# Fitting a nanobody to a sensory transduction regulator

The target, a sensory transduction regulator from Azospirillaceae, poses a mixed chemical problem. Its site combines helices, loops and a short strand, with oily side chains lying beside charged ones. A binder has to cover the former without leaving the latter short of water or polar partners.

Target sequence: MSRILLTALVAITLTGPARAQTADQPPDPGFSLEVRGGPTDIPPEQFRRDVLAALPPDLLDPARNFTRADGYQRDGRYRMVLLFHRGAEEVATGNLCTAAQAQTLPAPPAKLKDLRSTTHLVAAFCENNKPRASARDQTVGETGPQQASFRFLVADVAKQLFPSGFDVLPGVGAAAPVASP

Starting nanobody sequence: QVQLVESGGGLVQPGGSLRLSCAASGFTSSLGAVAWFRQAPGKEREGVSWLLLIDGSTTYVDSVKDRFTISRHNANNTVYLQMNMLKPEDTAIYYCAARKAHHPTSYPERYQYWGQGTQVTVSS

Predicted structure:
């Protein structure tokens, strides 16, 4: 007796307005995502959704992500902070986890296509104001959500934040797993 | 394991041309990006061109744009750097490098595999 369809439920537009309806259900990695320094020609909320879509799919799996696991009480303590900037040289960023100490970088150059232009990504996984992990990488040339280099840059940096996998809270040398209660 | 071997360096007069080759062997299906770096005497190693293997896209630093062309020949697992209109400031040891990640980076420490380098000298 087949009581459940194997077909995933198709998202039905709840209203009739623009295609923004197709982004009603962005990926939810179980922690908040803060994105800074996005391109000026993409609305910030759309760019944040583009970054969410580029995160490794294991982050959506309850078996692979401790903040998605059964019994985890989401209390807002965890967030991933991603800071994009362009330039030949990396800019010092300080502690990304503190709102008062978060670096404010110049907006990237408006839509300048320059082969010398390098896109940098600096990231932290935060427990409140404490950086549990940090990572950085870059891709040569201008990139954006439509390009493979953007999606791989984002996914690679996210993986670097979780060197023991997304089911292990990073930080403090990752010396011991979370003790059982 | 991946091995990279460069060839094609040498002496050339300003305005001349050289083609560098980077032959790859071993477990090359794991590679995502290939780059050419160069190191002039007393200078740090710097990237000059990049090839993203998933879609064939290429990137160049401005100083070599329109003079250098990176390409690949899949049948022999070889990446080339065609260098035209060579200038004295192009004199360097040229290195082929490869990484597993699928985005090009200018950071040399992010490349897992390196050739031994080939000398290019541009002198009158």
């Amino acid at each position: 007796m087949s009581r459940i369809l194997l077909t995933a439920l198709v998202a039905i537009t709840l209203t009739g307005p623009a295609r923004a309806q197709t982004a009603d259900q962005p990926p939810d990695p179980g922690f908040s995502l803060e994105v800074r320094g996005g391109p000026t020609d993409i609305p910030p909320e759309q760019f944040r959704r583009d970054v969410l879509a580029a995160l490794p799919p294991d982050l959506l799996d309850p078996a692979r992500n401790f903040t998605r696991a059964d019994g985890y009480q989401r209390d807002g303590r965890y967030r991933m902070v991603l800071l994009f900037h362009r330039g030949a040289e990396e800019v010092a960023t300080g502690n990304l986890c503190t709102a008062a100490q978060a670096q404010t970088l110049p907006a990237p150059p408006a839509k300048l296509k320059d082969l010398r232009s390098t896109t940098h990504l600096v990231a932290a996984f935060c427990e409140n104001n404490k950086p549990r992990a940090s990572a950085r990488d870059q891709t040569v040339g201008e990139t954006g959500p439509q390009q493979a280099s953007f999606r791989f840059l984002v996914a690679d940096v996210a993986k670097q934040l979780f060197p023991s996998g997304f089911d292990v809270l990073p930080g403090v040398g990752a010396a011991a797993p979370v003790a059982s209660p | 394991q991946v091995q990279l071997v460069e060839s094609g360096g040498g002496l050339v007069q300003p305005g001349g041309s050289l083609r560098l080759s980077c032959a790859a062997s071993g477990f090359t299906s794991s590679l995502g990006a290939v780059a050419w770096f160069r190191q002039a005497p007393g200078k740090e190693r710097e990237g000059v061109s990049w090839l993203l293997l998933i879609d064939g896209s290429t990137t160049y630093v401005d100083s070599v744009k329109d003079r250098f062309t990176i390409s690949r020949h899949n049948a022999n697992n070889t990446v080339y750097l065609q260098m035209n209109m060579l200038k004295p400031e192009d004199t360097a040891i040229y290195y082929c490098a490869a990484r597993k990640a699928h985005h090009p980076t200018s950071y040399p420490e992010r490349y897992q595999y390196w050739g031994q380098g080939t000398q290019v000298t541009v002198s009158s």

None of these nanobodies has been made or assayed; all structures and outcomes are computed. Residues are numbered sequentially along each chain, not by an antibody scheme. Each variant is compared with the running best, initially the starting design.

## CDR3 along the target's strand

D55P with T105S in the binder is expected to lower affinity for the target sharply. In the binder's second recognition loop, CDR2, Asp55 has no steady contact, while Thr105 in CDR3 rests against target Gln138. The variant has no reliable pose. Proline restricts the backbone and serine lacks threonine's methyl group, so either mutation could be responsible.

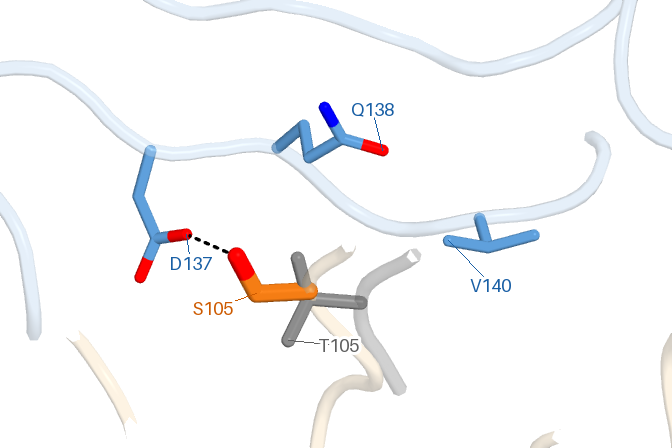
T105S near target Asp137, Gln138 and Val140, with the old side chain gray, the new one orange and target residues blue. The close-ups each come from a single predicted structure, whose polar contacts are dashed; a bond that most other predictions lack is treated as absent in the text.

The T105I and R110I variant, modelled with the target, is seemingly a far weaker binder. Binder Arg110 forms salt bridges with target Asp137 and Asp156, which isoleucine cannot do, and T105I removes a hydroxyl beside target Gln138. No dependable pose emerges, plausibly because two oily side chains now face a polar patch.

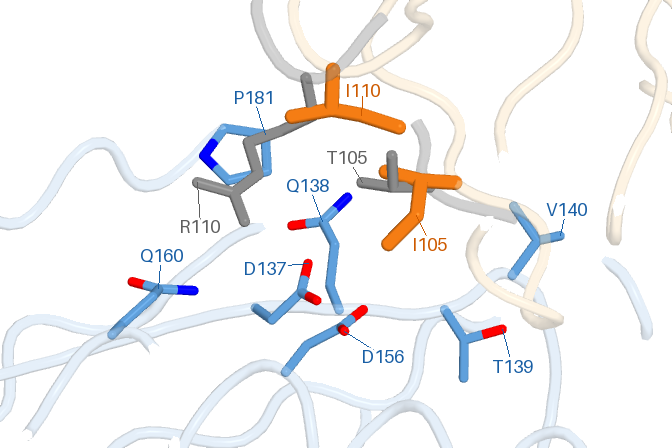
T105I and R110I with target Asp137, Gln138, Asp156 and Gln160.

With Y107V and R110L, the binder is predicted to bind much less avidly. Its Tyr107 hydrogen-bonds to target Glu90 and His120 and leans on Gln138. Valine cannot supply those bonds, nor leucine the salt bridges of binder Arg110, although the new pose is too uncertain to show which loss matters.

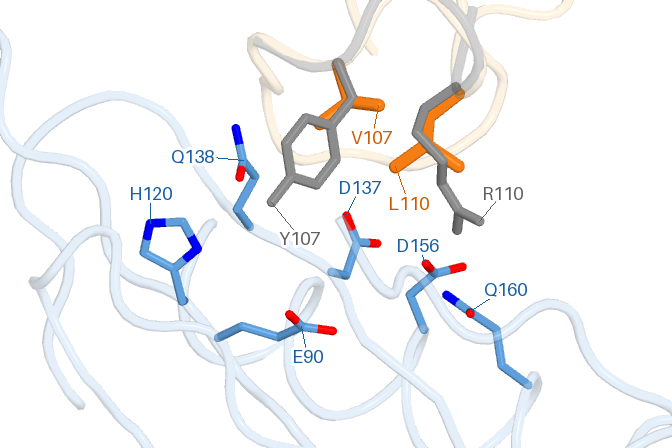
Y107V and R110L with target Glu90, His120, Asp137 and Asp156.

S106V with Y107F is expected to reduce affinity greatly. Each mutation deletes a binder hydroxyl: that of Ser106 bonds to target Gln138, and that of Tyr107 to target Glu90 and His120. The variant cannot be placed with confidence, suggesting that roughly preserving side-chain size is not enough.

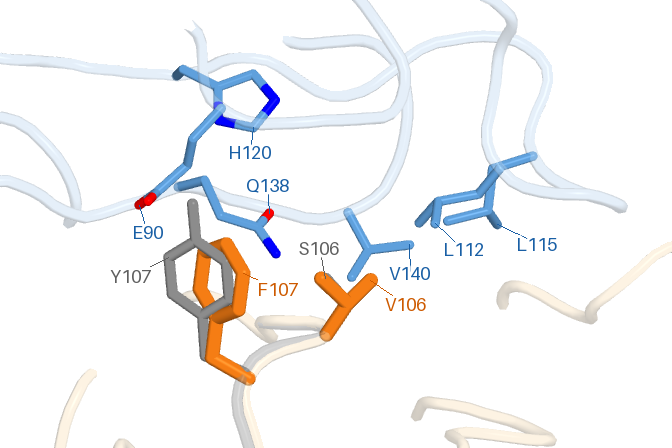
S106V and Y107F with target Glu90, His120 and Gln138.

The modelled T59D and Y107N variant appears to be a much weaker binder. Binder Thr59 lies against target Val140, a poor neighbour for a charged aspartate. Asparagine can form hydrogen bonds but is probably too short to reach the tyrosine's partners. Without a trustworthy pose, both explanations remain inferences.

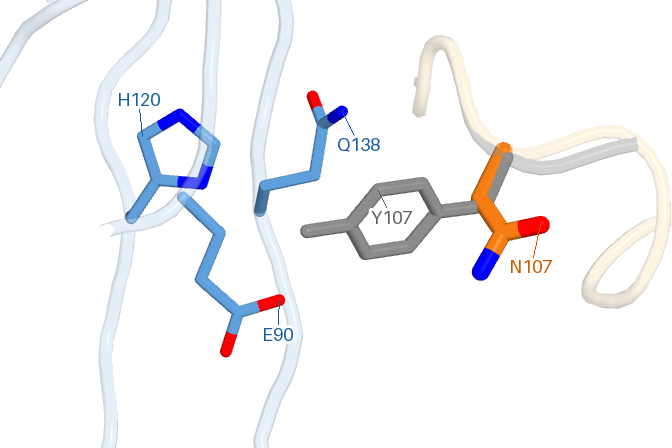
Y107N, laid onto the earlier design's pose, with target Glu90, His120 and Gln138.

With W50M and Y107T, predictions suggest the binder may well bind far less avidly. Two of its aromatic residues disappear: Trp50, which covers target Val140, and Tyr107, which meets target Gln138. The smaller replacements offer less packing surface, and the complex has no well-defined arrangement.

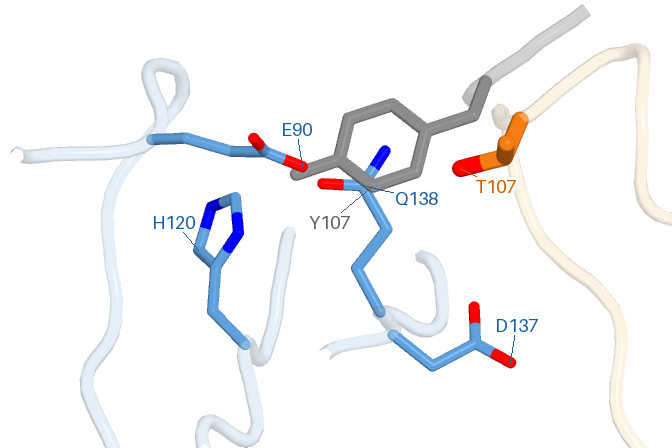
Y107T with target Glu90, His120, Asp137 and Gln138.

D55A with P104F is expected to weaken binding severely. Binder Asp55 has no regular partner, but the backbone of binder Pro104 hydrogen-bonds to target Thr139 and Val140. Proline may hold the loop in shape for this pairing, whereas phenylalanine adds bulk and backbone freedom. No convincing pose is available to check that idea.

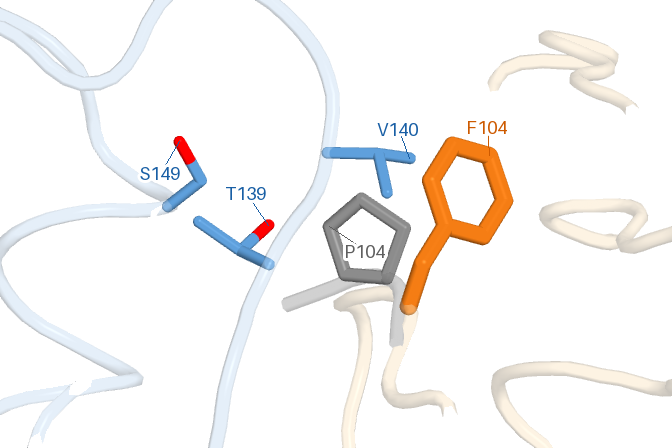
P104F with target Thr139, Val140 and Ser149.

The I54M and Y107F variant, modelled in complex, is seemingly a weaker binder. Binder Met54 lies on target Phe152, just as isoleucine does. Binder Phe107 still contacts target Glu90 and Gln138, and adds Arg136 and Asp137, but the hydrogen bonds to target Glu90 and His120 are gone. The missing hydroxyl is a likely cause, though methionine may contribute.

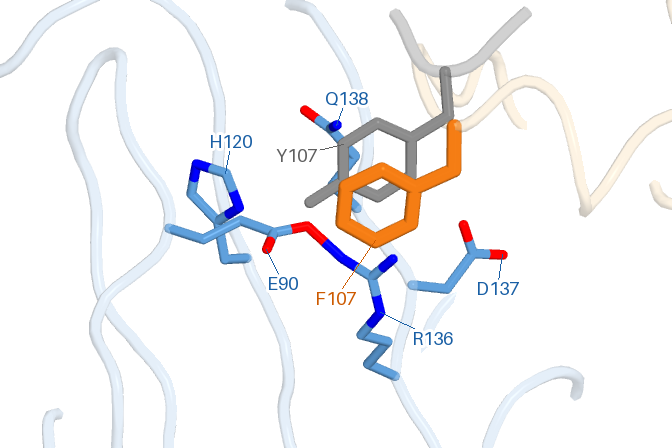
Y107F with target Glu90, His120, Arg136 and Gln138.

With T105W and R110D, the binder is predicted to hold the target far less tightly. Tryptophan puts a large ring beside target Gln138, while aspartate reverses the charge facing target Asp137 and Asp156. Crowding and repulsion could both explain the lack of a settled pose. The starting design remains the running best.

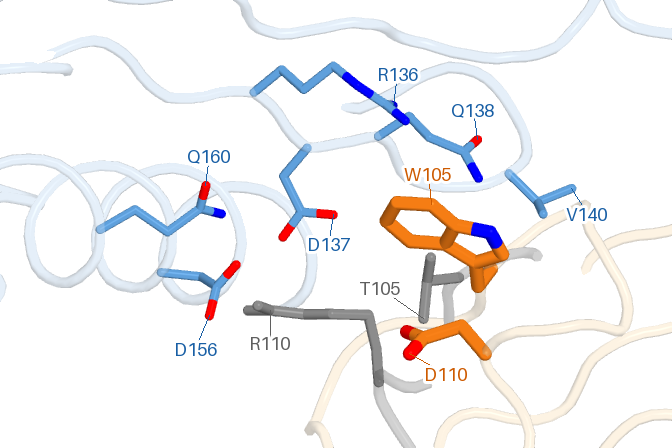
T105W and R110D with target Asp137, Gln138 and Asp156.

## The helical face and the neighbouring strand

L52V with S106H in the binder is expected to raise affinity, and becomes the running best. Binder Val52 grazes target Ala148, where leucine has no steady contact. Binder His106 exchanges serine's bonds to target Gln138 for a hydrogen bond to target Thr118 and packing against Thr118 and Val140.

Elsewhere, binder Asp55 gains a bond to the backbone of target Ala148, and binder Thr105 one to target Gln138. Losses include the salt bridge from binder Arg99 to target Asp137 and the bond from binder Tyr107 to target His120. The benefit may lie in this overall rearrangement.

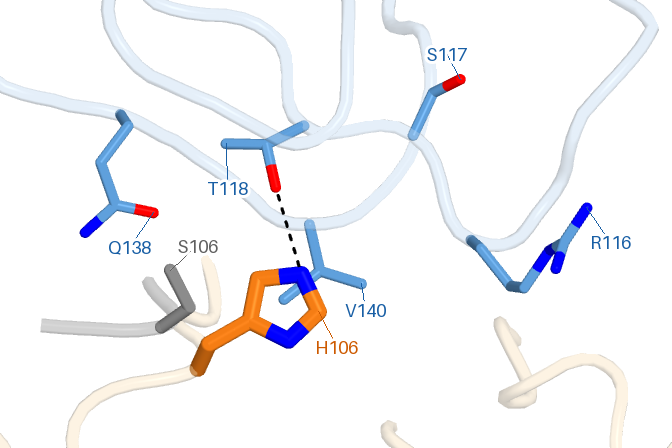
S106H with target Thr118, Gln138 and Val140.

The A33V and A101P variant is seemingly a stronger binder when modelled, and both mutations are carried forward. Binder position 33, in CDR1, makes no lasting contact before or after. Binder Ala101 only brushes target Asp156, whereas Pro101 sits against target Phe152. Proline's ring suits an aromatic face and may also stiffen CDR3, although an indirect effect of valine cannot be excluded. Binder His102 moves from target Phe152 to Asp156, and binder His103 gains a bond to the backbone of target Gln138.

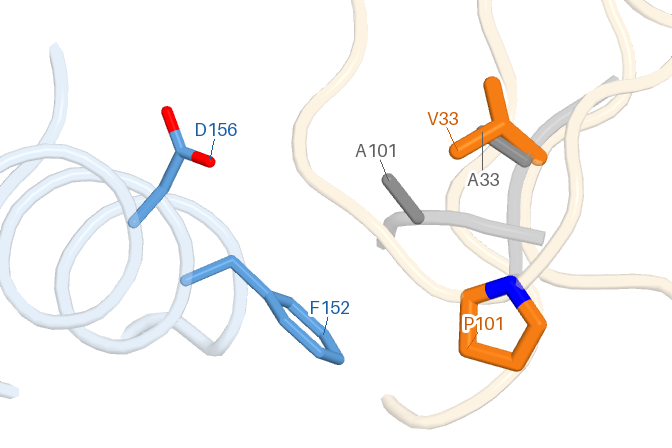
A101P and A33V, shown with target Phe152 and Asp156.

With T59S and P104L, the binder is predicted to bind far less avidly. Its Thr59 and Pro104 both touch target Val140. Removing a methyl group from one and the ring constraint from the other may loosen that fit, but the variant's placement is too doubtful to tell.

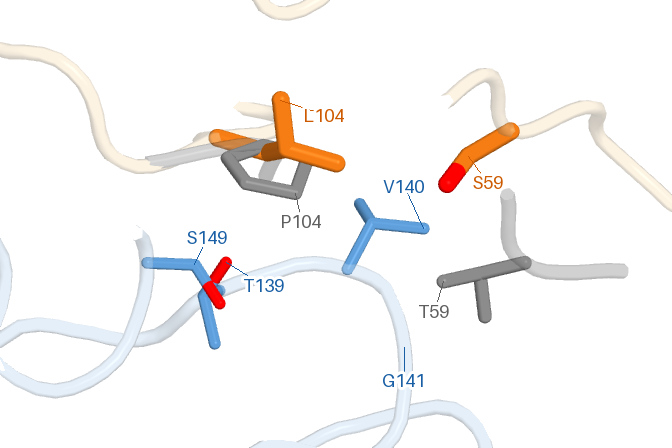
P104L and T59S with target Thr139, Val140 and Gly141.

H103F with P104L is expected to lower affinity steeply. Binder Leu104 keeps the backbone bonds to target Thr139 and Val140, so those bonds do not strictly require proline. Binder Phe103 nestles between strand and helix but loses histidine's hydrogen bonds to target Asp137 and the Gln138 backbone. Covering polar groups without satisfying them is probably costly, although P104L may share the blame.

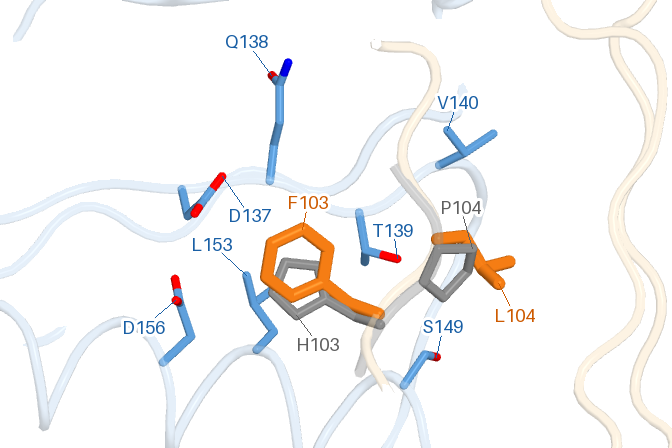
H103F and P104L with target Asp137, Gln138, Thr139 and Val140.

## The target's tail, helix and loops

The W50M and R110H variant looks a much weaker binder in the modelled complex. Binder Met50 retains tryptophan's contact with target Val140. In the running best, binder Arg110 reaches the target's tail, bonding to the Ser180 backbone and touching Pro181, whereas the shorter His110 finds no stable partner. Lost reach is a plausible cause, though methionine may also pack less well.

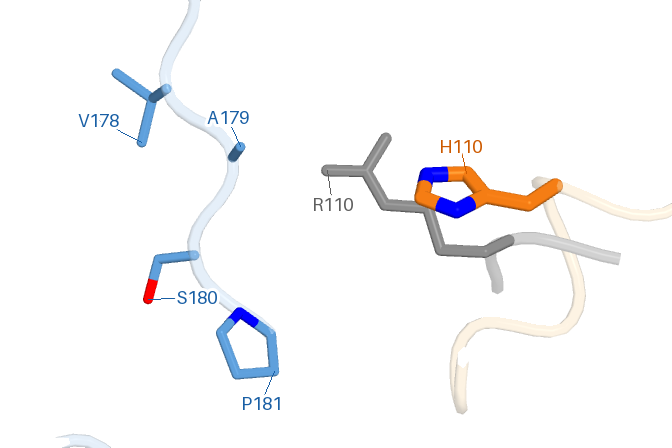
R110H with target Ala179, Ser180 and Pro181.

With V52L and P101A, computed binding is far less avid. Restoring these starting residues removes the binder's light touch on target Ala148 from position 52 and its proline packing on target Phe152. The pose shifts, and binder Asp55 loses its bond to the target backbone. This supports keeping valine and proline without separating their contributions.

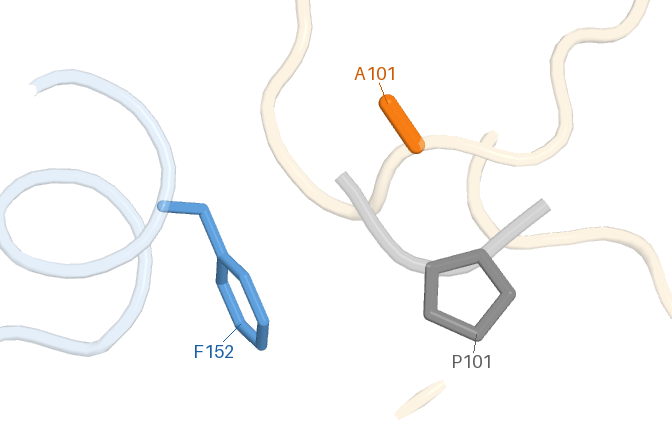
P101A with target Phe152.

S57G with P101R is expected to lower affinity. Binder Gly57 gives up serine's faint contact with target Gln147. Binder Arg101 forms a salt bridge with target Asp156 in place of proline's packing on Phe152, while binder His103 loses its bond to the target Gln138 backbone. The new charge pair apparently does not repay those losses or the added flexibility.

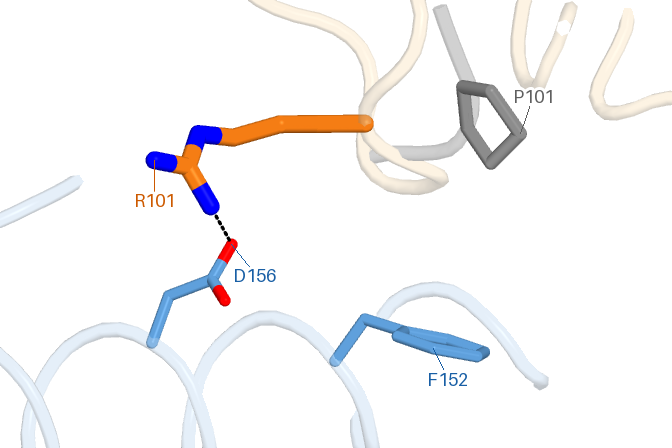
P101R with target Phe152 and Asp156.

The I54L and H106A variant, modelled with the target, is seemingly a stronger binder and becomes the running best. Binder Ile54 only skims target Ala148, while Leu54 fits against both Ala148 and Phe152, a good match of nonpolar surfaces. Binder Ala106 gives up histidine's contacts with target Leu115, Thr118 and Val140 and meets target Lys111.

In the binder's framework, Glu44 gains a salt bridge and Arg45 a backbone hydrogen bond to that same lysine, while binder Trp50 reaches target Leu115. The smaller alanine may let these surfaces approach, but neither mutation is tested alone.

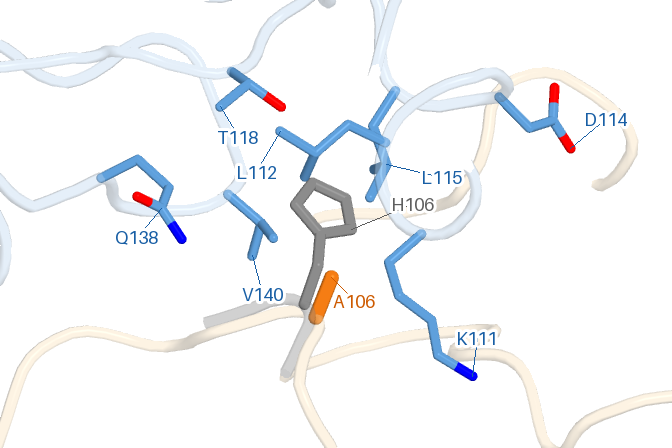
H106A with target Lys111, Leu115, Thr118 and Val140.

## The whole interface

The overall best design carries A33V, L52V, I54L, A101P and S106A relative to the start. It is predicted to bind far better, with a confidently modelled interface.

Its sequence: QVQLVESGGGLVQPGGSLRLSCAASGFTSSLGVVAWFRQAPGKEREGVSWLVLLDGSTTYVDSVKDRFTISRHNANNTVYLQMNMLKPEDTAIYYCAARKPHHPTAYPERYQYWGQGTQVTVSS

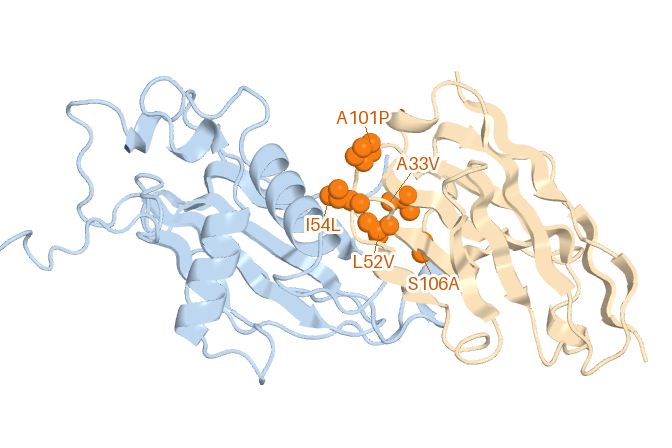
The final complex, with the target pale blue, the binder pale orange and side chains that differ from the start as orange spheres.

Because mutations come in pairs, preferences at single positions are inferences. The predictions favor a CDR3 that meets the target's strand with polar groups: His103 bonding to target Asp137 and Gln138, and the Pro104 backbone pairing with target Thr139 and Val140. They also favor keeping the binder's long, positive Arg110, along with Thr105 and Tyr107, although the tyrosine ends up against target Lys111, so its original hydrogen bonds may not be the whole explanation.

Around this core, they favor nonpolar cover: binder Leu54 and Pro101 on target Phe152, a compact Val52 nearby, and binder Trp50 and Thr59 on target Val140. Binder position 106 accepts different chemistries, with alanine accompanying added framework contact at target Lys111. At the edges, binder Asp55 bonds to target Ala148, and binder Asp62 and Ser63 engage the target loop carrying Asp114 and Arg116.

The predictions disfavor stripping polar groups from binder positions 103 and 107, replacing Pro104 with bulkier residues, and shortening Arg110 or reversing its charge.